# A nanobody against a charged surface of an rRNA methyltransferase

A surface crowded with charges poses a difficult chemical problem: water already serves its polar groups well, so a binder must replace the interactions it displaces. The site considered here, on ribosomal RNA large subunit methyltransferase H from Burkholderia ambifaria, combined a short helix with neighbouring loops and strands, and mixed basic side chains with acidic ones. All structures were modelled, so every effect on binding should be read as a prediction, not a measurement.

Target sequence: MKLFILAVGHKMPGWIASGFDEYTKRMPPELRIELREIKPELRSGGRSAESVMAAERQKIEAALPKGARIVALDERGRDWTTMQLAQALPAWQQDGRDVAFVIGGADGLDPELKARADVLLRISSMTLPHGMVRVLLAEQLYRAWSITQNHPYHRA

Starting nanobody: QVQLVESGGGLVQAGGSLRLSCAASGFISDIKATGWYRQAPGKEREFVAAIRREQGITYYADSVKGRFTISRDNAKNTVYLQMNSLKPEDTAVYYCAVYLRRRVVSAGNKTYWGQGTQVTVSS

Structure prediction before any mutation:
């Protein structure tokens, strides 16, 4: 099983890239994370948020691994604890499908994509910049793995 | 297999209302969401609304927000689209679609489509 993070957002500040890499580099070979950045659509010229999100959805769908489990990050998603994420990882590994976490741009994810997702996941009840979301997700994936291995990193 | 039966389409004057129904039968335990789409002549099929089966979370296209309401009756395995304040630009064939969970790695994701029901809104 391979983990993919499909994130709308390009040319992120260096501290976002460094923070993301800090946790993805620690992942075990069997849970490698591949980042696929999706170029944001421009909101210029009076384009609606819906039009922008639909165009971003098309790019996201083109970048999705075939047959992957789609985990969309959404404010209306499930409030998983780190322990619940740690329980999900072995279950997903047993299923054998690749897992793609999908992070929207400034306007969020297209409603059609969210409706079709296998899981809706909420990272935080607080509003976060979309660049920070990928860093938090990478840290949480590493922490969840650490729990499954009883690694000293976690504090269960 | 999942079978979908749509009903409730017809001809209505602008400002009027229609209620579409989508009844699902067969192997329905894998349904994760049900959606409504529409296709006007010469146009691509477009998303209208969807409801997730487990949580009941609803989604709408901007063009229908505040006018259309999607709902479900899980006991009847039926999803409804209440369409109020209809406009001539709502004229289309309306399709119900269900999205199924994938059960095995080798199985493709399945989307099942209804046959469509015509909605015509006269000015």
């Amino acid at each position: 099983m391979k983990l993919f993070i499909l994130a709308v957002g390009h040319k992120m500040p260096g501290w976002i890239a460094s923070g993301f890499d800090e946790y993805t580099k620690r992942m075990p070979p069997e849970l490698r994370i591949e980042l696929r950045e999706i170029k944001p659509e421009l909101r210029s010229g009076g384009r609606s948020a819906e039009s922008v999100m639909a165009a971003e959805r098309q790019k996201i769908e083109a970048a999705l691994p075939k047959g992957a489990r789609i985990v969309a990050l959404d404010e209306r998603g499930r409030d998983w604890t780190t322990m619940q994420l740690a329980q999900a990882l072995p279950a997903w590994q047993q299923d054998g499908r690749d897992v793609a976490f999908v992070i929207g741009g400034a306007d969020g994810l297209d409603p059609e994509l969210k409706a079709r997702a296998d899981v809706l996941l909420r990272i935080s009840s607080m509003t976060l910049p979309h660049g920070m979301v990928r860093v938090l997700l990478a840290e949480q994936l590493y922490r969840a793995w650490s729990i499954t291995q009883n690694h000293p990193y976690h504090r269960a | 297999q999942v079978q979908l039966v749509e009903s409730g389409g017809g001809l209505v004057q602008a400002g009027g209302s229609l209620r579409l129904s989508c009844a699902a039968s067969g192997f329905i335990s894998d349904i994760k969401a049900t959606g409504w789409y529409r296709q006007a002549p010469g146009k691509e099929r477009e998303f209208v609304a969807a409801i997730r089966r487990e949580q009941g979370i609803t989604y709408y296209a901007d063009s229908v927000k505040g006018r259309f309401t999607i709902s479900r009756d899980n006991a009847k395995n039926t999803v409804y689209l209440q369409m109020n304040s209809l406009k001539p630009e709502d004229t289309a064939v309306y399709y119900c679609a269900v999205y199924l969970r994938r059960r095995v790695v080798s199985a493709g994701n399945k989307t099942y489509w209804g046959q469509g029901t015509q909605v015509t809104v006269s000015s």

Residues are numbered sequentially along each chain, not by an antibody scheme. Each round altered the best design so far and was compared with it.

## Round 1: V105K

The binder's V105, in CDR3, rested against the target's loop residues G96 and R97. Changing it to lysine was predicted to stabilize the complex, and K105 was carried forward. The lysine made no lasting contact, although the binder's K32 now also packed against target D118. These contacts did not clearly explain the gain.

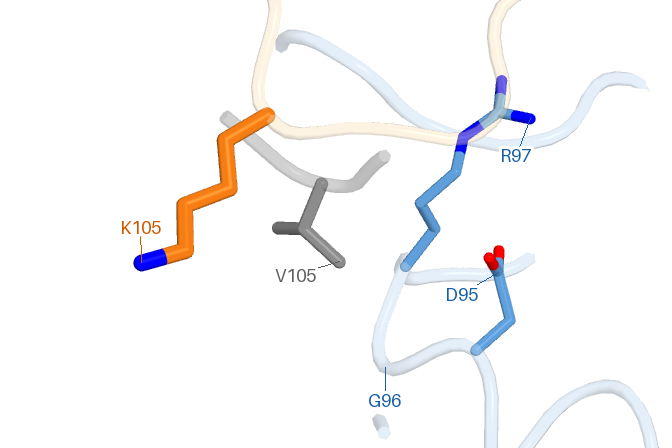
V105K near target D95, G96 and R97, with the old side chain in gray, the new one in orange and target residues in blue. Dashes in these pictures mark polar contacts in a single prediction; a bond that most other predictions lack is treated as absent in the text.

## Round 2: R52P

In CDR2, R52 hydrogen-bonded to the target backbone at K114, A115 and A117 and lay against A115 and L120. With proline there, the predicted effect was strongly negative. P52 retained only the A115 contact. The binder's Q55 reached the backbone of target K114 and its K105 paired with target D98, but neither made up the loss. Carbonyls at a helix end need hydrogen-bond donors, which arginine probably supplied and proline could not.

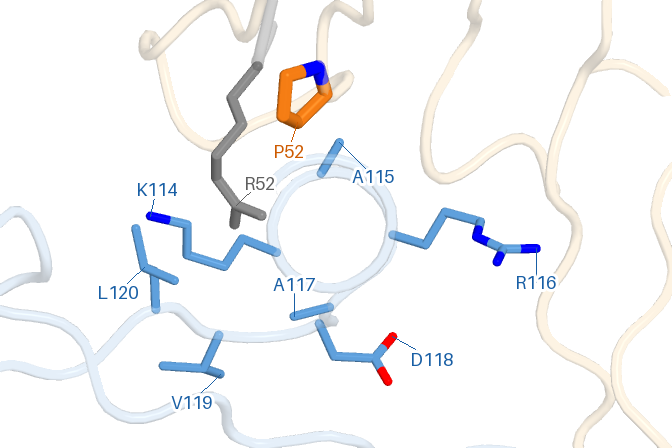
R52P beside target residues K114 through L120.

## Round 3: I57V/N109A

The binder's I57, in CDR2, leaned on target R76, while N109 in CDR3 only grazed target I70. Shortening both made the design less likely to bind, by the model. V57 still met R76, A109 had no stable partner, and the binder's K32 stopped packing against target D118. Reduced surface contact may have mattered, but neither change was tested alone.

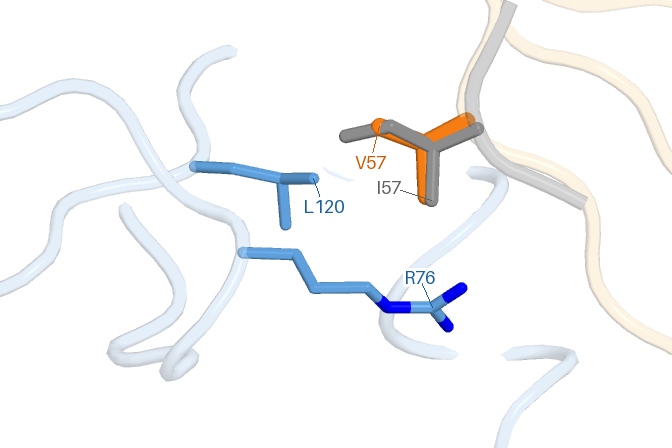
I57V with target R76 and L120.

## Round 4: Y99R

Y99, in CDR3, lay against the target's helical R116. Arginine in its place was predicted to destabilize the complex greatly. R99 still touched R116 and hydrogen-bonded to its backbone, but the binder's K32 lost its own bond to that backbone. Repulsion between the adjacent positive charges was a likely cause, since tyrosine had offered R116 a neutral aromatic surface.

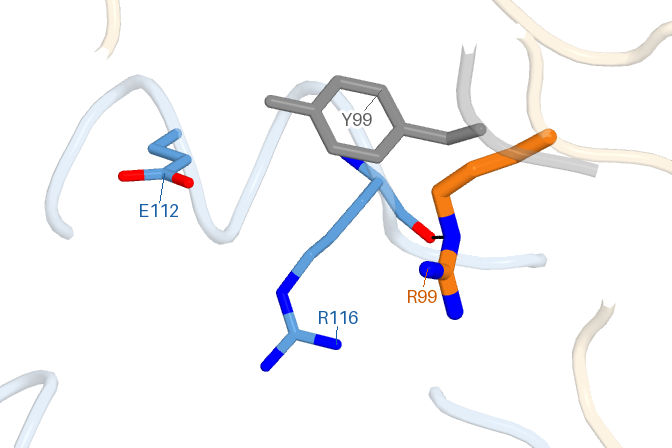
Y99R with target E112 and R116.

## Round 5: A33I

The small CDR1 residue A33 made only glancing contact with target A115. The change to isoleucine left the design far less likely to bind, by the model, and no reliable binding arrangement emerged. A branched side chain may have been too bulky this close to the target helix.

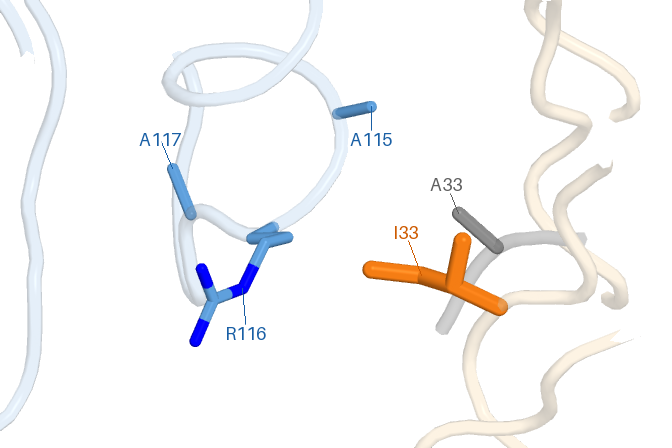
A33I beside target A115, R116 and A117.

## Round 6: K32I/V104D

The binder's K32, in CDR1, hydrogen-bonded to the backbone of target R116 and formed a close salt bridge with D118. V104, in CDR3, had no lasting partner. The predicted effect of the pair was positive, and both changes joined K105 in the best design so far.

I32 packed against target R116, while D104 remained out of contact. In this design the binder's R102 formed a salt bridge with target D118, so that acid still had a partner. Replacing a positive group beside R116 with a nonpolar one may have helped, although the paired changes prevented assigning credit.

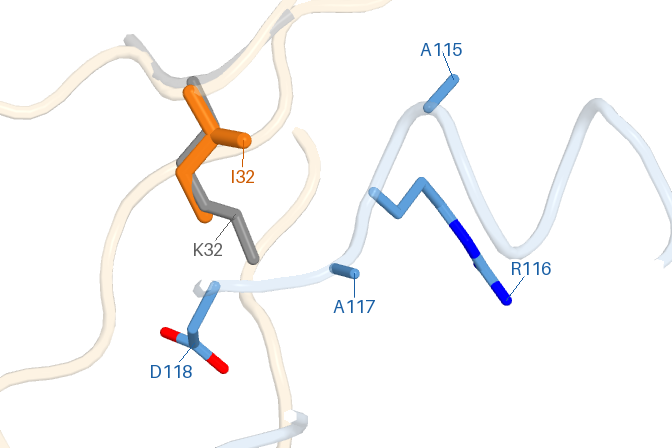
K32I with target A115, R116, A117 and D118.

## Round 7: A33L

The binder's A33, still just brushing target A115, was changed to leucine. A large destabilization of the complex was predicted, and the model could not place the nanobody with confidence. Leucine branches farther from the backbone than isoleucine, so their shared outcome pointed to size more than branching pattern.

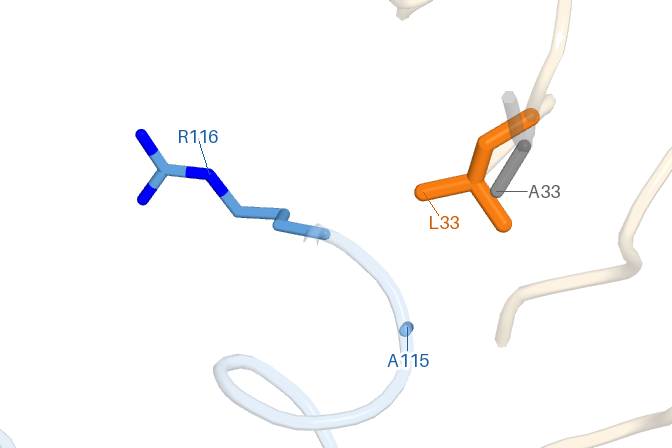
A33L next to target A115 and R116.

## Round 8: E54D/R102K

E54, in CDR2, formed a salt bridge with target R78. R102, in CDR3, lay along target G67, A68 and the like-charged R97, hydrogen-bonded to the A68 backbone and paired with D118. Together the changes had an essentially neutral predicted effect and were not kept.

D54 preserved the salt bridge, K102 only skimmed R97, and the binder's T58 lost its backbone bond to target R76. The many contacts of R102 apparently contributed less than their extent suggested.

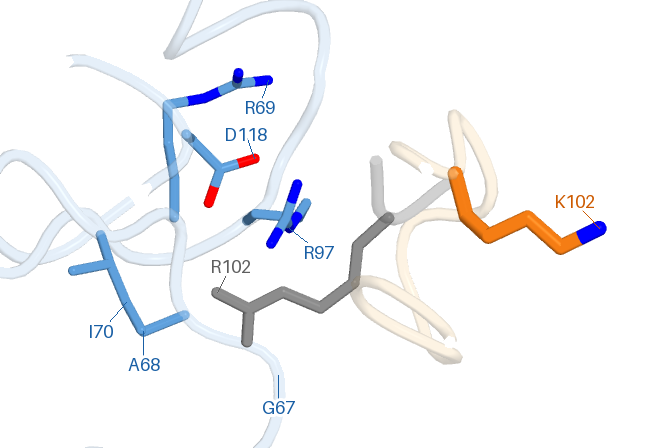
R102K among target G67, A68, R69, I70, R97 and D118.

## Round 9: R52K/D104Q

The binder's R52 bonded to the target backbone at K114, A115 and A117, whereas D104 had no steady contact. This pair of changes was predicted to destabilize the complex. K52 kept those bonds and the packing against A115 and L120, and Q104 stayed free, so the contacts did not explain the decline. Lysine's compact amine may have fitted the carbonyls less well than arginine's broad guanidinium, but D104Q could also have contributed.

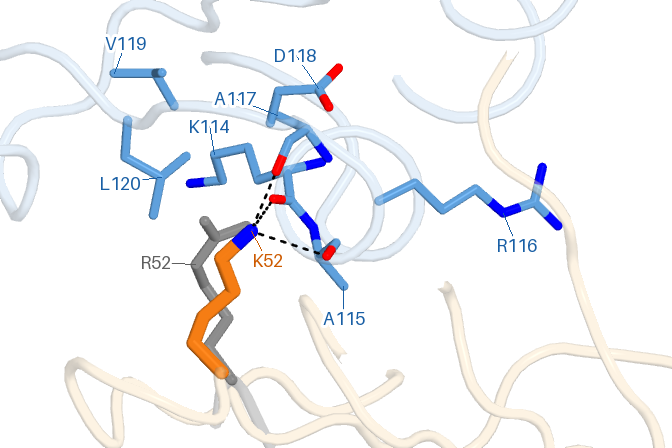
R52K alongside target K114 through L120.

## Round 10: T58D

T58, in CDR2, used its backbone to hydrogen-bond with target R76. With aspartate, the design was about as likely to bind as before, by the model, and T58 stayed. D58 made the same bond and gained no salt bridge. A backbone interaction probably asked little of the side chain.

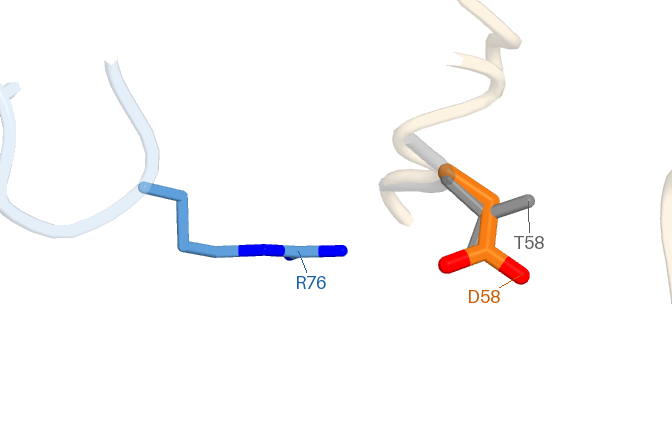
T58D beside target R76.

## Round 11: R102S/K105S

In CDR3, R102 spanned target G67, A68, R97 and D118, and K105 by now rested on G96 and R97. Changing both to serine left the predicted stability about the same, and neither change was retained. S102 merely brushed R97, and S105 lightly touched D95, G96 and R97. Lost contacts may have been offset by less positive charge near R97, or this edge of the interface may have contributed little.

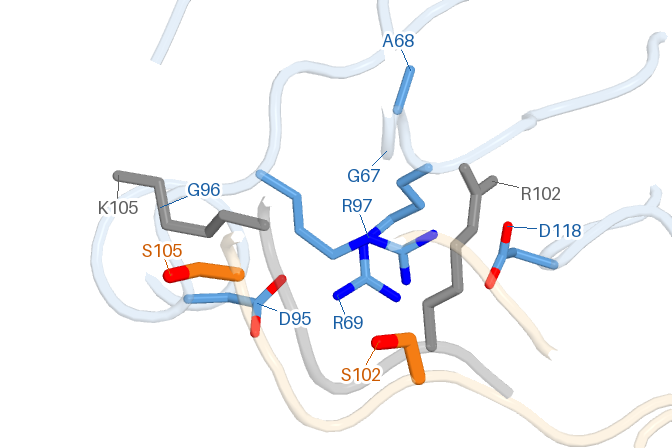
R102S/K105S with target G67, A68, R69, D95, G96, R97 and D118.

## Round 12: T58V/R102S

The binder's T58 made its backbone bond to target R76, and R102 reached the target loops and D118. The predicted effect of replacing both was negligible, so the best design so far stood. V58 kept the bond, and S102 again just grazed R97. Position 58 had now accepted both acidic and nonpolar side chains, as expected of a backbone contact.

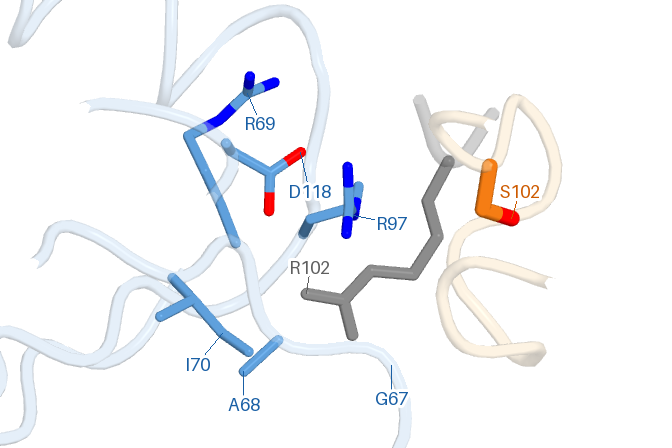
R102S near target G67, A68, R69, I70, R97 and D118.

## Round 13: R52L

The binder's R52, which bonded to the target helix end and packed against A115 and L120, became leucine. By the model, binding was much less likely, and no dependable arrangement was found. Leucine offered a nonpolar surface but no side-chain donors, suggesting that packing alone could not serve this site.

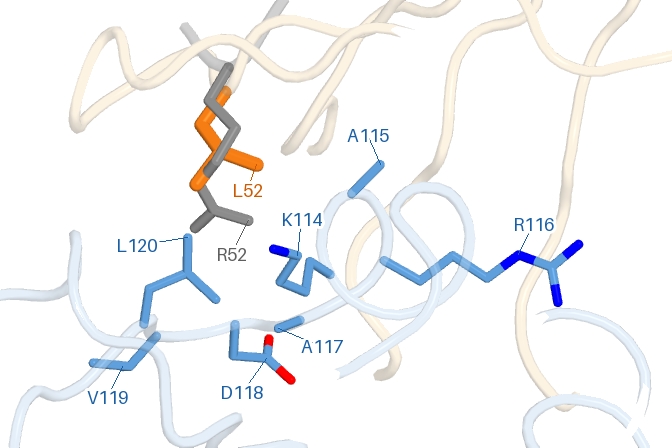
R52L with target K114 through L120.

## Round 14: R52Y/R102L

The binder's R52 engaged the target backbone at K114, A115 and A117, while R102 contacted G67, A68, R97 and D118. The predicted effect of changing both was sharply negative, with no trustworthy placement of the binder. Earlier tolerance at position 102 made R52Y the likelier cause, though it was not isolated. A hydroxyl on a rigid ring probably could not reproduce arginine's spread of donors.

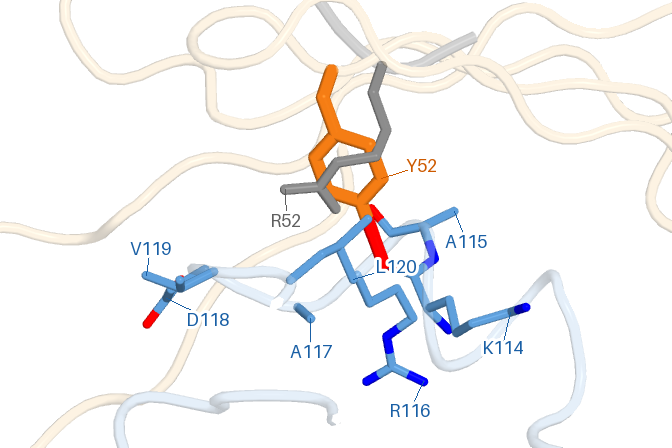
R52Y near target K114 through L120.

## Round 15: R52W/D104N

Here the binder's R52, bonded to the target helix end, was changed along with D104, which had no regular partner. The pair was predicted to destabilize the complex severely, and the binding arrangement was again uncertain. Tryptophan's bulk and limited hydrogen bonding were the more plausible explanation, although the effect of D104N was not separated.

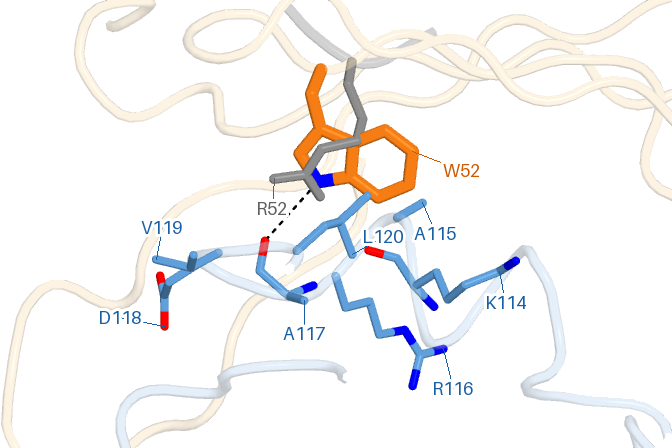
R52W by target K114 through L120.

## Round 16: I32T/R102K

The binder's I32 packed against target R116, and R102 lay across G67, A68 and R97 while pairing with D118. With both changed, the model made binding far less likely. T32 only grazed R116, and K102 made a backbone hydrogen bond to R97.

Because R102K had been tolerated in round 8, suspicion fell on the smaller, more polar threonine. However, neither new residue paired with target D118, and the combination may have mattered.

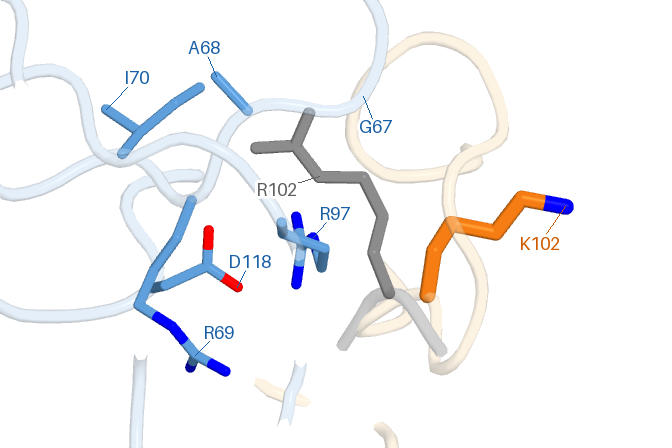
R102K with target G67, A68, R69, I70, R97 and D118.

## Round 17: D104T

The binder's D104, in CDR3, had no persistent contact with the target. Threonine was predicted to leave the stability of the complex roughly unchanged, and it was not adopted. T104 touched target R97 only faintly. A negative charge thus seemed unnecessary here, which pointed toward K32I in round 6 without proving its role.

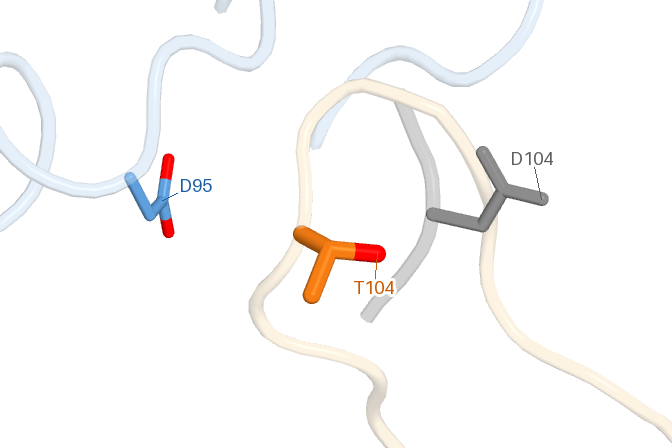
D104T with target D95.

## The best design and what the target favors

The best design overall came from round 6 and carried K32I/V104D/V105K. By the model, it was far more likely to bind than the starting nanobody, and its interface was predicted with confidence.

Final nanobody: QVQLVESGGGLVQAGGSLRLSCAASGFISDIIATGWYRQAPGKEREFVAAIRREQGITYYADSVKGRFTISRDNAKNTVYLQMNSLKPEDTAVYYCAVYLRRRDKSAGNKTYWGQGTQVTVSS

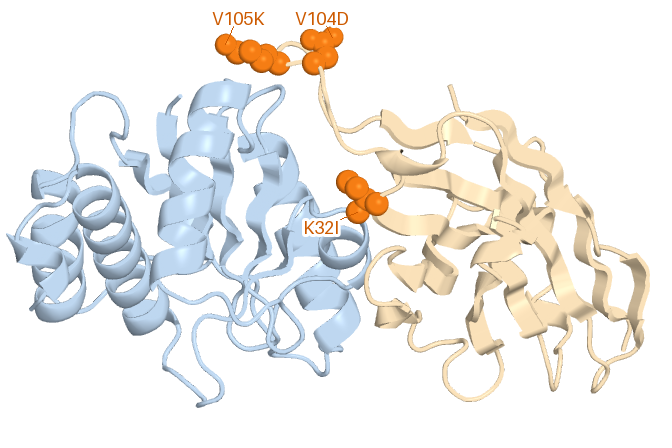
The whole final complex, with the target in pale blue, the binder in pale orange and side chains that differ from the start as orange spheres.

The predictions favored a close fit around target K114 to A117. Binder position 52 was best served by arginine, bonding to the backbone there, and every design that replaced it fared worse. Position 33 favored small alanine beside target A115. Next to target R116, the predictions favored uncharged packing surfaces: tyrosine at binder position 99 and, less certainly, isoleucine at 32.

Around this centre, the binder's Y37 and F47 met target E112, and its Y59 lay against R76, P111, K114 and A115, though none of these was varied. Either acid at binder position 54 paired with target R78. Binder positions 58, 102 and 104 tolerated several side chains, and position 105 showed no clear need for lysine once the other changes were present.

The predictions therefore favored keeping arginine at binder position 52, while avoiding added bulk at 33, a positive charge at 99 and, probably, a small polar residue at 32.